Interface edits in a minibinder against a YCII-related domain-containing protein

The target is a YCII-related domain-containing protein from Actinomycetes.

Target sequence, possibly a single domain of the protein: MAYFATIYRYTDEDARRDQVRPTHRDYLRQLTEQGRLAVSGPYVGGERGGALLIFIADDEAGALELSANDPFMLEGLVEERTVREWQPVSGQLADSF

Starting minibinder, 88 residues: SEEEFIKEAVEILKSMSLEQLEKLLSKIASSEKFGFSARANANHVLGMAKRGNPDVPSEKSLENFIKNLKKSYESREDVLKFLEEVKQ

Modelled complex:
Amino acid sequence: MAYFATIYRYTDEDARRDQVRPTHRDYLRQLTEQGRLAVSGPYVGGERGGALLIFIADDEAGALELSANDPFMLEGLVEERTVREWQPVSGQLADSF
Amino acid sequence: SEEEFIKEAVEILKSMSLEQLEKLLSKIASSEKFGFSARANANHVLGMAKRGNPDVPSEKSLENFIKNLKKSYESREDVLKFLEEVKQ
Repeated sequence: MAYFATIYRYTDEDARRDQVRPTHRDYLRQLTEQGRLAVSGPYVGGERGGALLIFIADDEAGALELSANDPFMLEGLVEERTVREWQPVSGQLADSF
Repeated sequence: SEEEFIKEAVEILKSMSLEQLEKLLSKIASSEKFGFSARANANHVLGMAKRGNPDVPSEKSLENFIKNLKKSYESREDVLKFLEEVKQ
């Protein structure tokens, strides 16, 4: 099991994203309960919305599958996605990972 | 053709009531035949249907759901049969 930092850059379809957000949150809650999401949150401010998500998976392919099934991804609301293995080394919360 | 299959399967999904969609999700969740993607897609479809928004789930997301369901079947006709049985 490893951590994977995933960054979304959203399309400018804010109204559609608002309509999909409930199932997106439900999906993330289910992943949390399954031990597959460590933490996530949207960016605040800026011209284009986005998010950081720290997934828990065996490998990059697994992490890609987790984000690919996010309702935001399913509805074409994520313009760009990056995925990279990440290790919590320093910080107040590092030992909680 | 693949296009004709996808269109037919999507139309069956669109014709389902909320109760039928809940039944579909339950059947998918209770069987080891189906993978993670099929289950996640079904949850999204049901969740959006419960909210009654006509713009979601999109046609593309329904097509992706059908493609993921197909992975559990050898033939397109078996997928259509499964969907029709849920409607009964």

All structures and binding effects described here come from computation, not measurement.

Step 1. The His44Leu + Met48Phe + Asn53Gln variant is predicted to bind far more weakly than the starting design, which remains the working design. Binder His44, on helix 3, hydrogen-bonds to target Thr23 and Glu75 and rests against Pro71, Leu74 and Glu75. Binder Met48 covers target Val20 and Thr23, and the binder's loop residue Asn53 meets target Gln19. The variant cannot be placed reliably on the target. Leucine cannot supply histidine's side-chain hydrogen bonds, a plausible cause, but the edits are not tested separately.

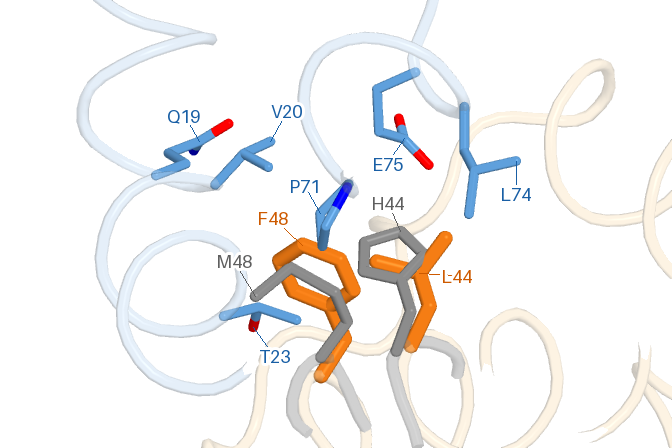
His44Leu and Met48Phe, with old side chains in gray, new ones in orange, and target residues including Val20, Thr23 and Glu75 in blue. Only one of the repeated predictions is pictured each time, with dashes for its possible hydrogen bonds; the text counts only contacts that most of the models share.

Step 2. Carrying Ser61Lys, the binder is expected to be much weaker than the working design. Ser61, on binder helix 4, hydrogen-bonds to target Glu75 and touches target Leu74. Lysine might seem a natural partner for glutamate, yet no dependable complex emerges. Its long side chain may not fit where a short hydroxyl group already reaches the carboxylate.

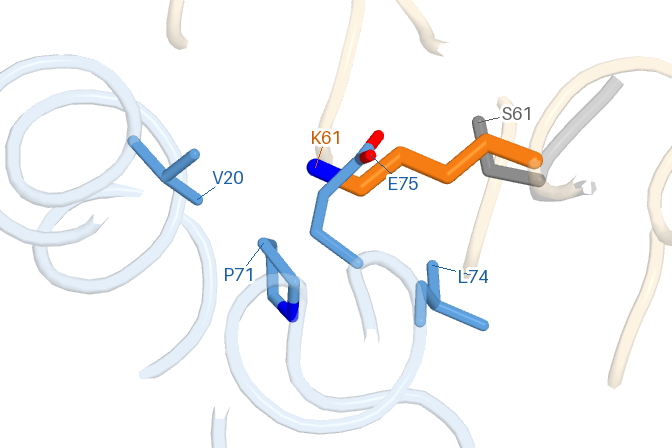
Ser61Lys, superimposed on the earlier pose, with target Val20, Pro71, Leu74 and Glu75.

Step 3. Met48His + Asp55Met is predicted to leave the binder far less able to bind the target. Binder Met48, on helix 3, offers a flexible, nonpolar surface to target Val20 and Thr23, whereas Asp55, in a binder loop, only grazes target Gln19. The variant's binding mode is uncertain. A polar ring may suit the Val20 patch poorly, although the loop edit could also contribute.

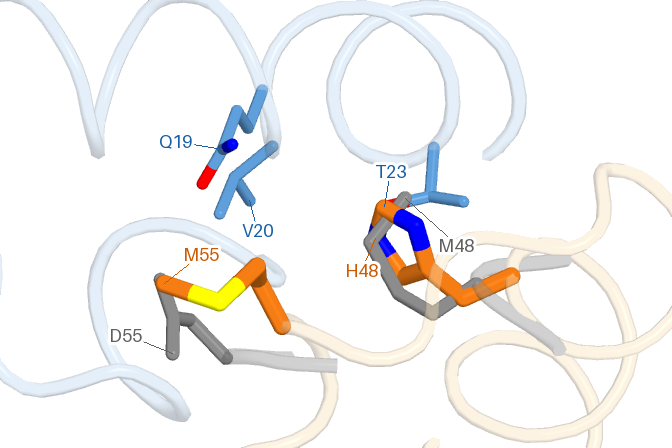
Met48His and Asp55Met with target Gln19, Val20 and Thr23.

Step 4. The model suggests that Ser61Asp leaves affinity far lower than before. A carboxylate replaces the binder hydroxyl that bonds to target Glu75, and the binder's position becomes unclear. Charge repulsion is plausible, but since lysine also fares badly, the broader inference is that this site favors a small, neutral hydrogen-bond donor.

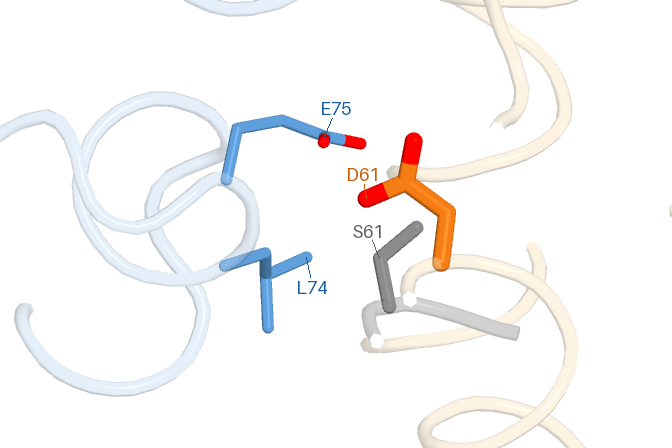
Ser61Asp, superimposed on the earlier pose, with target Leu74 and Glu75.

Step 5. Against the working design, the Phe34Tyr variant is predicted to bind more tightly. The edit adds a hydroxyl to an aromatic ring in the binder loop preceding helix 3. Neither ring makes lasting contact with the target, so the contacts do not explain the gain. Phe34Tyr enters the working design.

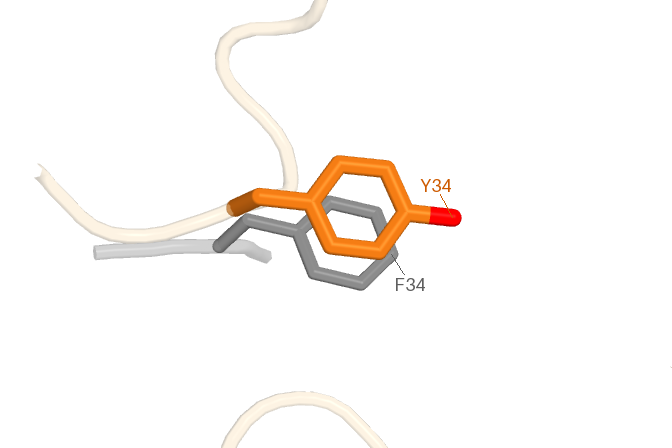
Phe34Tyr, with no target residue near enough to be drawn.

Step 6. With Asp55Glu, the binder is expected to be weaker than the working design. Binder Asp55 now brushes target Arg16, while glutamate, with the same charge and an extra methylene, finds no consistent partner. Losing a marginal attraction to the arginine may account for the decline. The edit is not retained at this step.

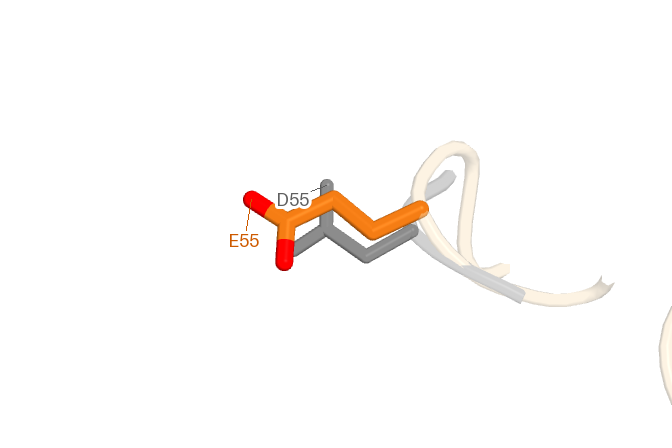
Asp55Glu, with no target residue within drawing range.

Step 7. His44Ser + Asn53Asp + Val56His is predicted to leave the binder much less able to engage the target. Binder His44 spans target Thr23 and Glu75, Asn53 meets target Gln19, and Val56, in the same loop as Asn53, lies against target Val20 and Glu75. No reliable arrangement is found for the variant. Serine is probably too short to reproduce the histidine bridge, but the added charge and bulk in the loop may matter too.

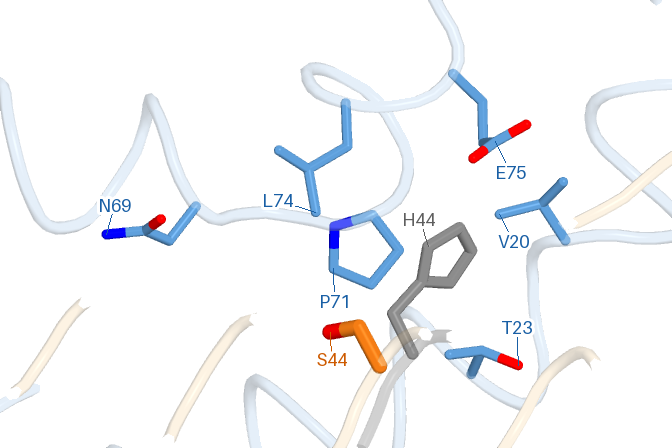
His44Ser with target residues including Thr23, Pro71, Leu74 and Glu75.

Step 8. The model suggests that Phe36Asn + Ser37Leu + His44Trp lowers affinity sharply. All three positions lie on binder helix 3. Phe36 nestles among target Tyr27, Leu31, Arg36, Glu65, Leu66 and Asn69, and binder Ser37 hydrogen-bonds to target Glu65 and Asn69. The edits remove that ring and that hydroxyl and put a bulkier ring in place of His44. Any of these could explain why the variant lacks a well-defined complex.

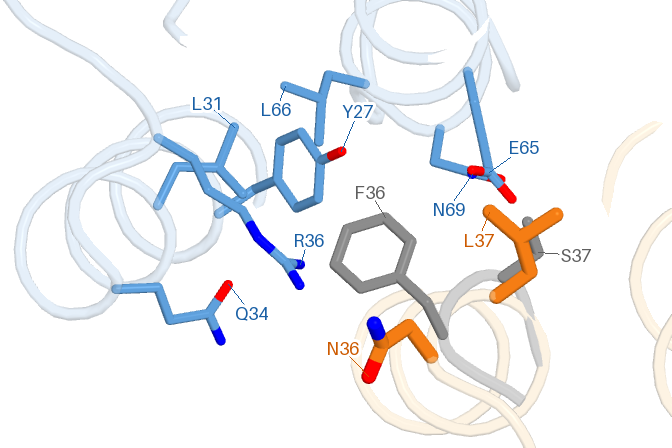
Phe36Asn and Ser37Leu, overlaid on the earlier pose, with target residues including Tyr27, Leu31, Glu65 and Asn69.

Step 9. Relative to the working design, the Phe36Met + Ser58Arg variant is computed to bind far more weakly. Methionine keeps binder position 36 nonpolar but lacks the flat ring that lies against target Tyr27, Leu31 and Leu66. Ser58, in the binder loop before helix 4, hydrogen-bonds to target Glu75 through backbone and side chain, a close fit that arginine may disturb despite its complementary charge. The variant's placement is unresolved, and neither edit can be singled out.

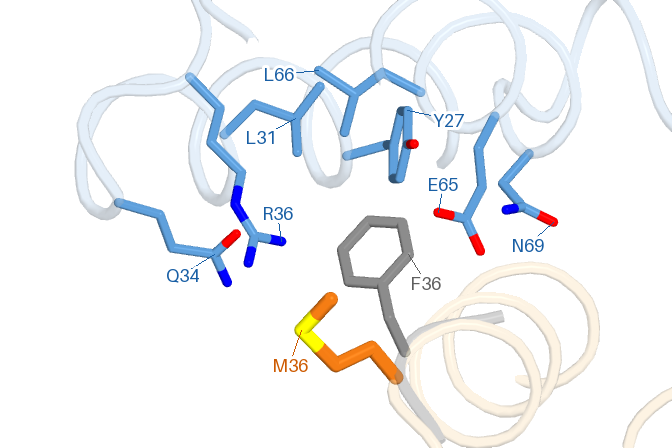
Phe36Met, overlaid on the earlier pose, with target residues including Tyr27, Leu31 and Leu66.

Step 10. Carrying Val45Ile + Arg51Ala, the binder is expected to be stronger than the working design. Both edits fall on binder helix 3. Position 45 has no persistent target contact before or after, and alanine gives up the contact between Arg51 and target Pro22. Alanine's helix-forming tendency or fuller packing within the binder by isoleucine could help, but the interface itself offers no explanation. Both edits are carried forward.

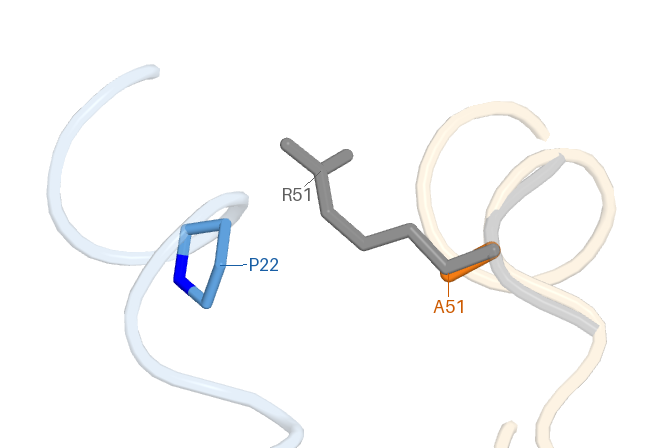
Arg51Ala with target Pro22.

Step 11. Phe36Asp + Pro57Tyr + Ser58His is predicted to leave the binder far less able to bind. Binder Asp36 trades aromatic packing for a negative charge close to target Glu65. In the binder loop, Tyr57 loses proline's faint contact with target Glu75, and His58 leans on target Arg16 instead of bonding to Glu75. The binder shifts: its Ser37 no longer bonds to target Glu65 and Asn69, and its Ala40 leaves target Tyr27. New contacts, from binder Asn41 to target Leu74 and from binder Asn53 and Asp55 to target Gln19, apparently do not compensate.

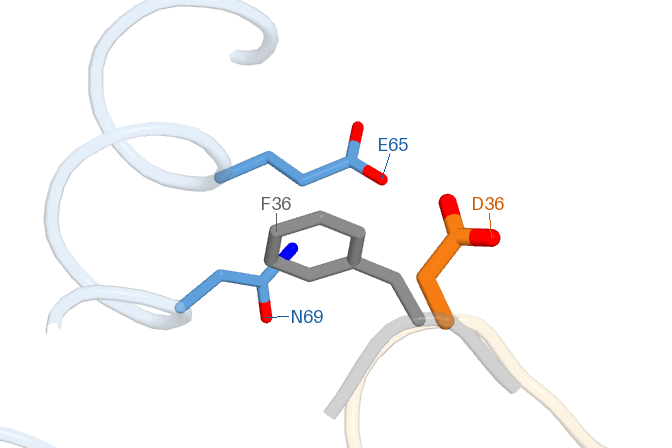
Phe36Asp, with the old binder superimposed on the new pose, beside target Glu65 and Asn69.

Step 12. The model puts affinity far lower after Asn53Asp + Val56Ala + Asn68Asp. Binder Asn53 skims target Gln19, Val56 rests on target Glu75, and Asn68, on binder helix 4, just reaches target Asn69. The variant has no trustworthy bound structure. Added negative charge may be unwelcome on a target surface bearing Glu65 and Glu75, and alanine offers less packing than valine, but these effects cannot be separated.

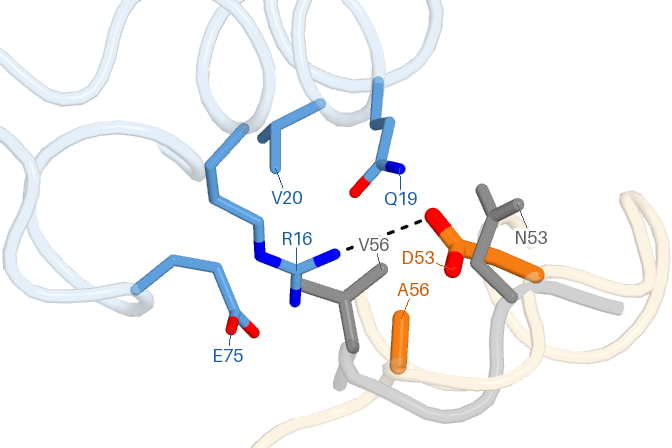
Val56Ala and Asn53Asp with target Arg16, Gln19, Val20 and Glu75.

Step 13. The Ser58Thr variant is predicted to bind much more weakly than the working design. Binder Thr58 preserves the backbone and side-chain hydrogen bonds to target Glu75 and adds packing against it, so the contacts do not account for the loss. One possibility is that this loop position accommodates even an extra methyl group poorly.

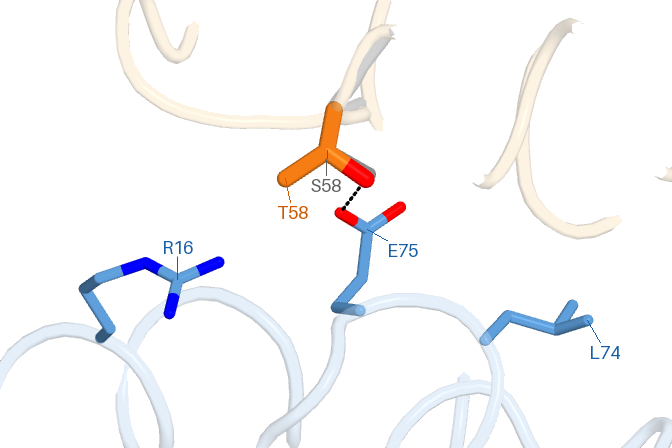
Ser58Thr with target Arg16, Leu74 and Glu75.

Step 14. With Ser58Tyr, the binder is expected to be far weaker than the working design. Binder Tyr58 lies against target Glu75 but hydrogen-bonds to target Gln19 instead. Binder Ala40 also loses contact with target Tyr27, as does binder Ser61 with target Leu74. Every replacement tried at position 58 is larger than serine, and the results are consistent with a tight limit on size.

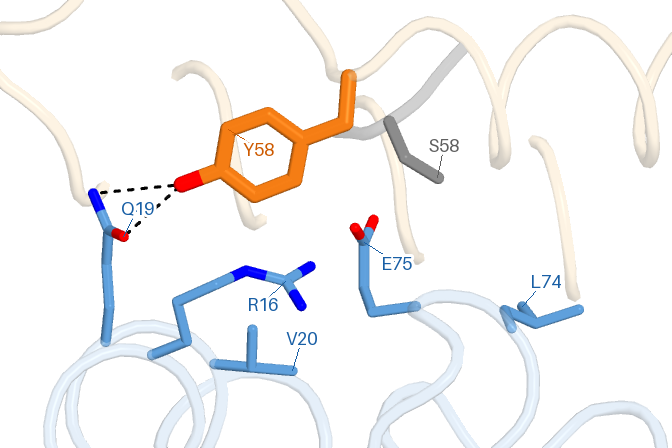
Ser58Tyr with target residues including Gln19, Leu74 and Glu75.

Step 15. Phe36Asn is predicted to leave the binder much less able to hold the target. This isolates one edit from step 8, and it alone is enough to leave the complex ill-defined. A small amide presumably cannot replace the binder's phenyl ring against target Tyr27, Leu31 and Leu66. A need for a broad, nonpolar ring would also fit the methionine and aspartate variants, though those carry other edits.

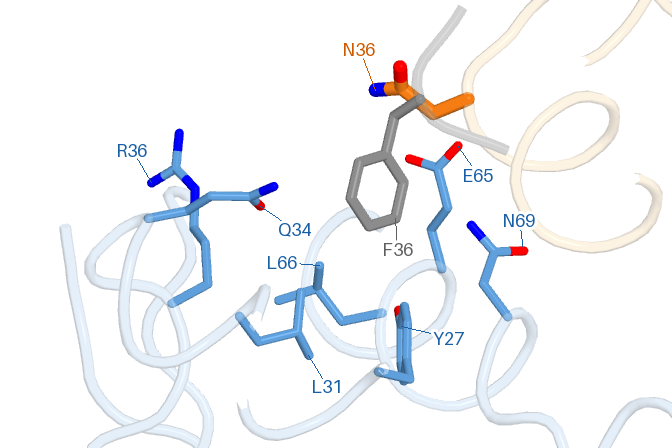
Phe36Asn with target residues including Tyr27, Leu31, Arg36 and Leu66.

Step 16. The model suggests that Pro57Val leaves affinity higher than before. Either residue at this binder loop position only grazes target Glu75. Elsewhere, binder His44 gains packing against target Thr23 and binder Val56 against target Gln19, while binder Phe36 loses contact with target Glu65. Releasing proline's backbone constraint may let the neighboring residues settle more favorably. Pro57Val joins the working design.

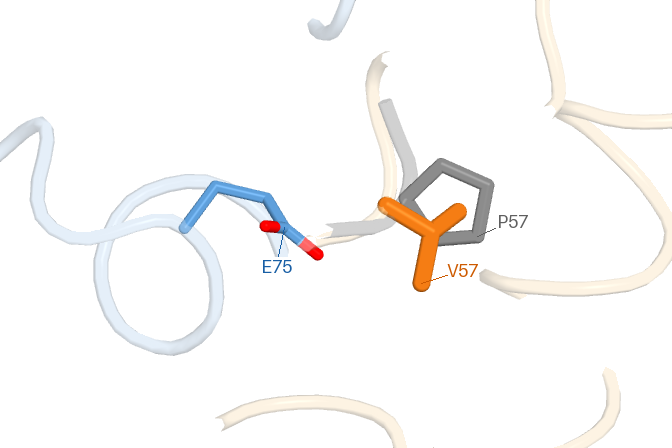
Pro57Val with target Glu75.

Step 17. Compared with the working design, the Gly47Leu + Val56Leu + Ser61Asp variant is computed to bind far more weakly. Gly47, on binder helix 3, just reaches target Thr23, binder Val56 contacts target Gln19, and binder Ser61 bonds to target Glu75. No convincing placement results for the variant. Ser61Asp, damaging alone in step 4, may be sufficient, so little can be inferred about either leucine.

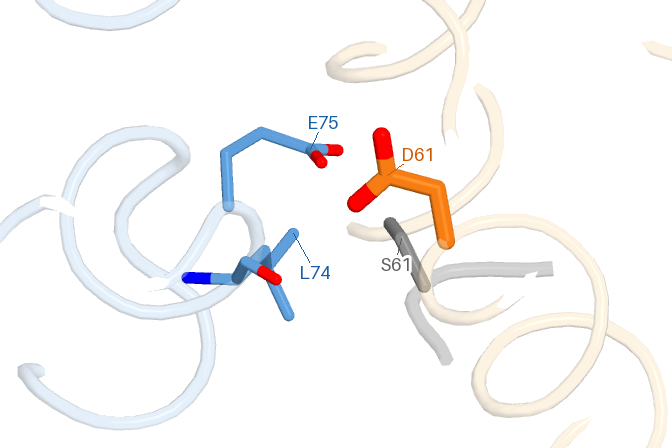
Ser61Asp, overlaid on the earlier pose, with target Leu74 and Glu75.

Step 18. Carrying Leu24Phe + Pro54Leu + Asp55Glu, the binder is expected to be stronger than the working design. Binder positions 24, on helix 2, and 54, in the loop, make no sustained target contact before or after. Binder Glu55 lightly touches target Gln19, where Asp55 by now has no regular partner, but this hardly explains the gain. Because Asp55Glu alone is unfavorable in step 6, the benefit may come from the other edits or from the altered loop around it. All three are carried forward.

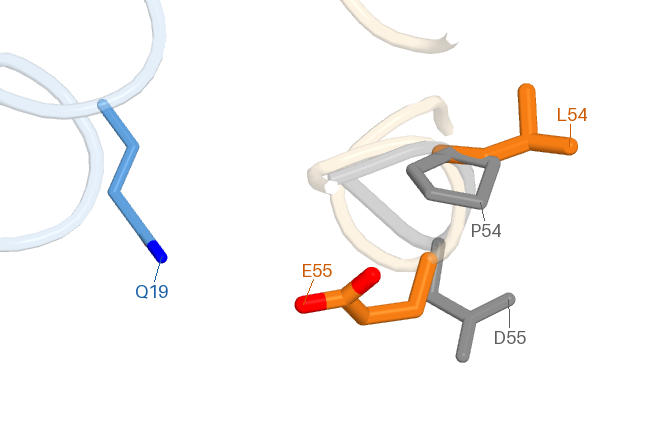
Asp55Glu and Pro54Leu with target Gln19.

Step 19. Met48Arg is predicted to leave the binder far less able to bind the target. Binder Met48 lies across target Gln19, Val20 and Thr23. Arginine keeps the Thr23 contact and hydrogen-bonds to the Gln19 backbone but no longer covers Val20, which binder Val56 now touches. As with histidine in step 3, a polar side chain seems a poor substitute for methionine on this patch, even with a new hydrogen bond. The edit is dropped.

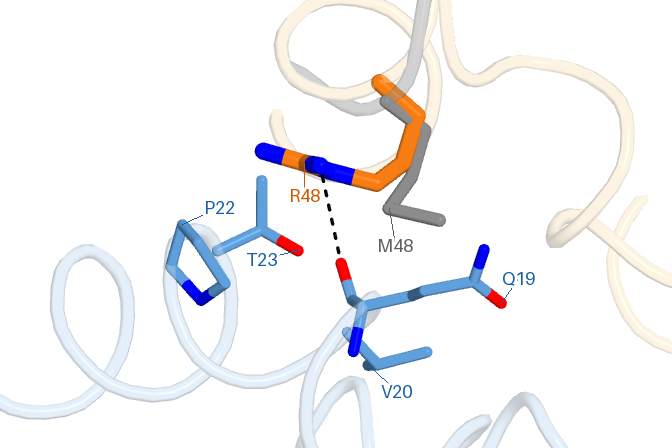
Met48Arg with target Gln19, Val20, Pro22 and Thr23.

The best design overall is the working design from step 18, which carries Leu24Phe + Phe34Tyr + Val45Ile + Arg51Ala + Pro54Leu + Asp55Glu + Pro57Val. It is predicted to bind far better than the starting design, and its interface is modelled with confidence.

Final sequence: SEEEFIKEAVEILKSMSLEQLEKFLSKIASSEKYGFSARANANHILGMAKAGNLEVVSEKSLENFIKNLKKSYESREDVLKFLEEVKQ

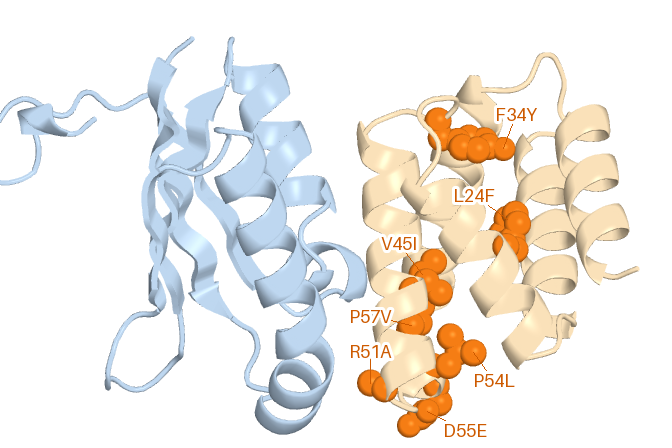
The whole final complex, with the target in pale blue, the binder in pale orange and side chains that differ from the start as orange spheres.

The predictions favor a binder whose interface rests on helix 3, the following loop and Ser61 of helix 4. At binder position 36 they favor a phenyl ring against target Tyr27, Leu31 and Leu66, and at position 48 a flexible, nonpolar methionine over target Gln19, Val20 and Thr23. Between them, the best design keeps Ser37 bonding to target Glu65 and Asn69, a small Ala40 against target Tyr27, and Asn41 bonding to target Asn69, although none is tested alone. Target Glu75 is the polar hub, accepting hydrogen bonds from binder His44, Ser58 and Ser61. Small, neutral serines are favored at 58 and 61, and histidine appears to suit 44, with the caveat that it is only ever replaced alongside other residues.

The predictions argue against polar or charged replacements at binder positions 36 and 48, anything larger than serine at 58, and charge of either sign at 61. The predicted gains come from positions with little or no target contact, including replacement of the loop's Pro57. They therefore favor keeping the central contacts intact and varying the binder residues around them.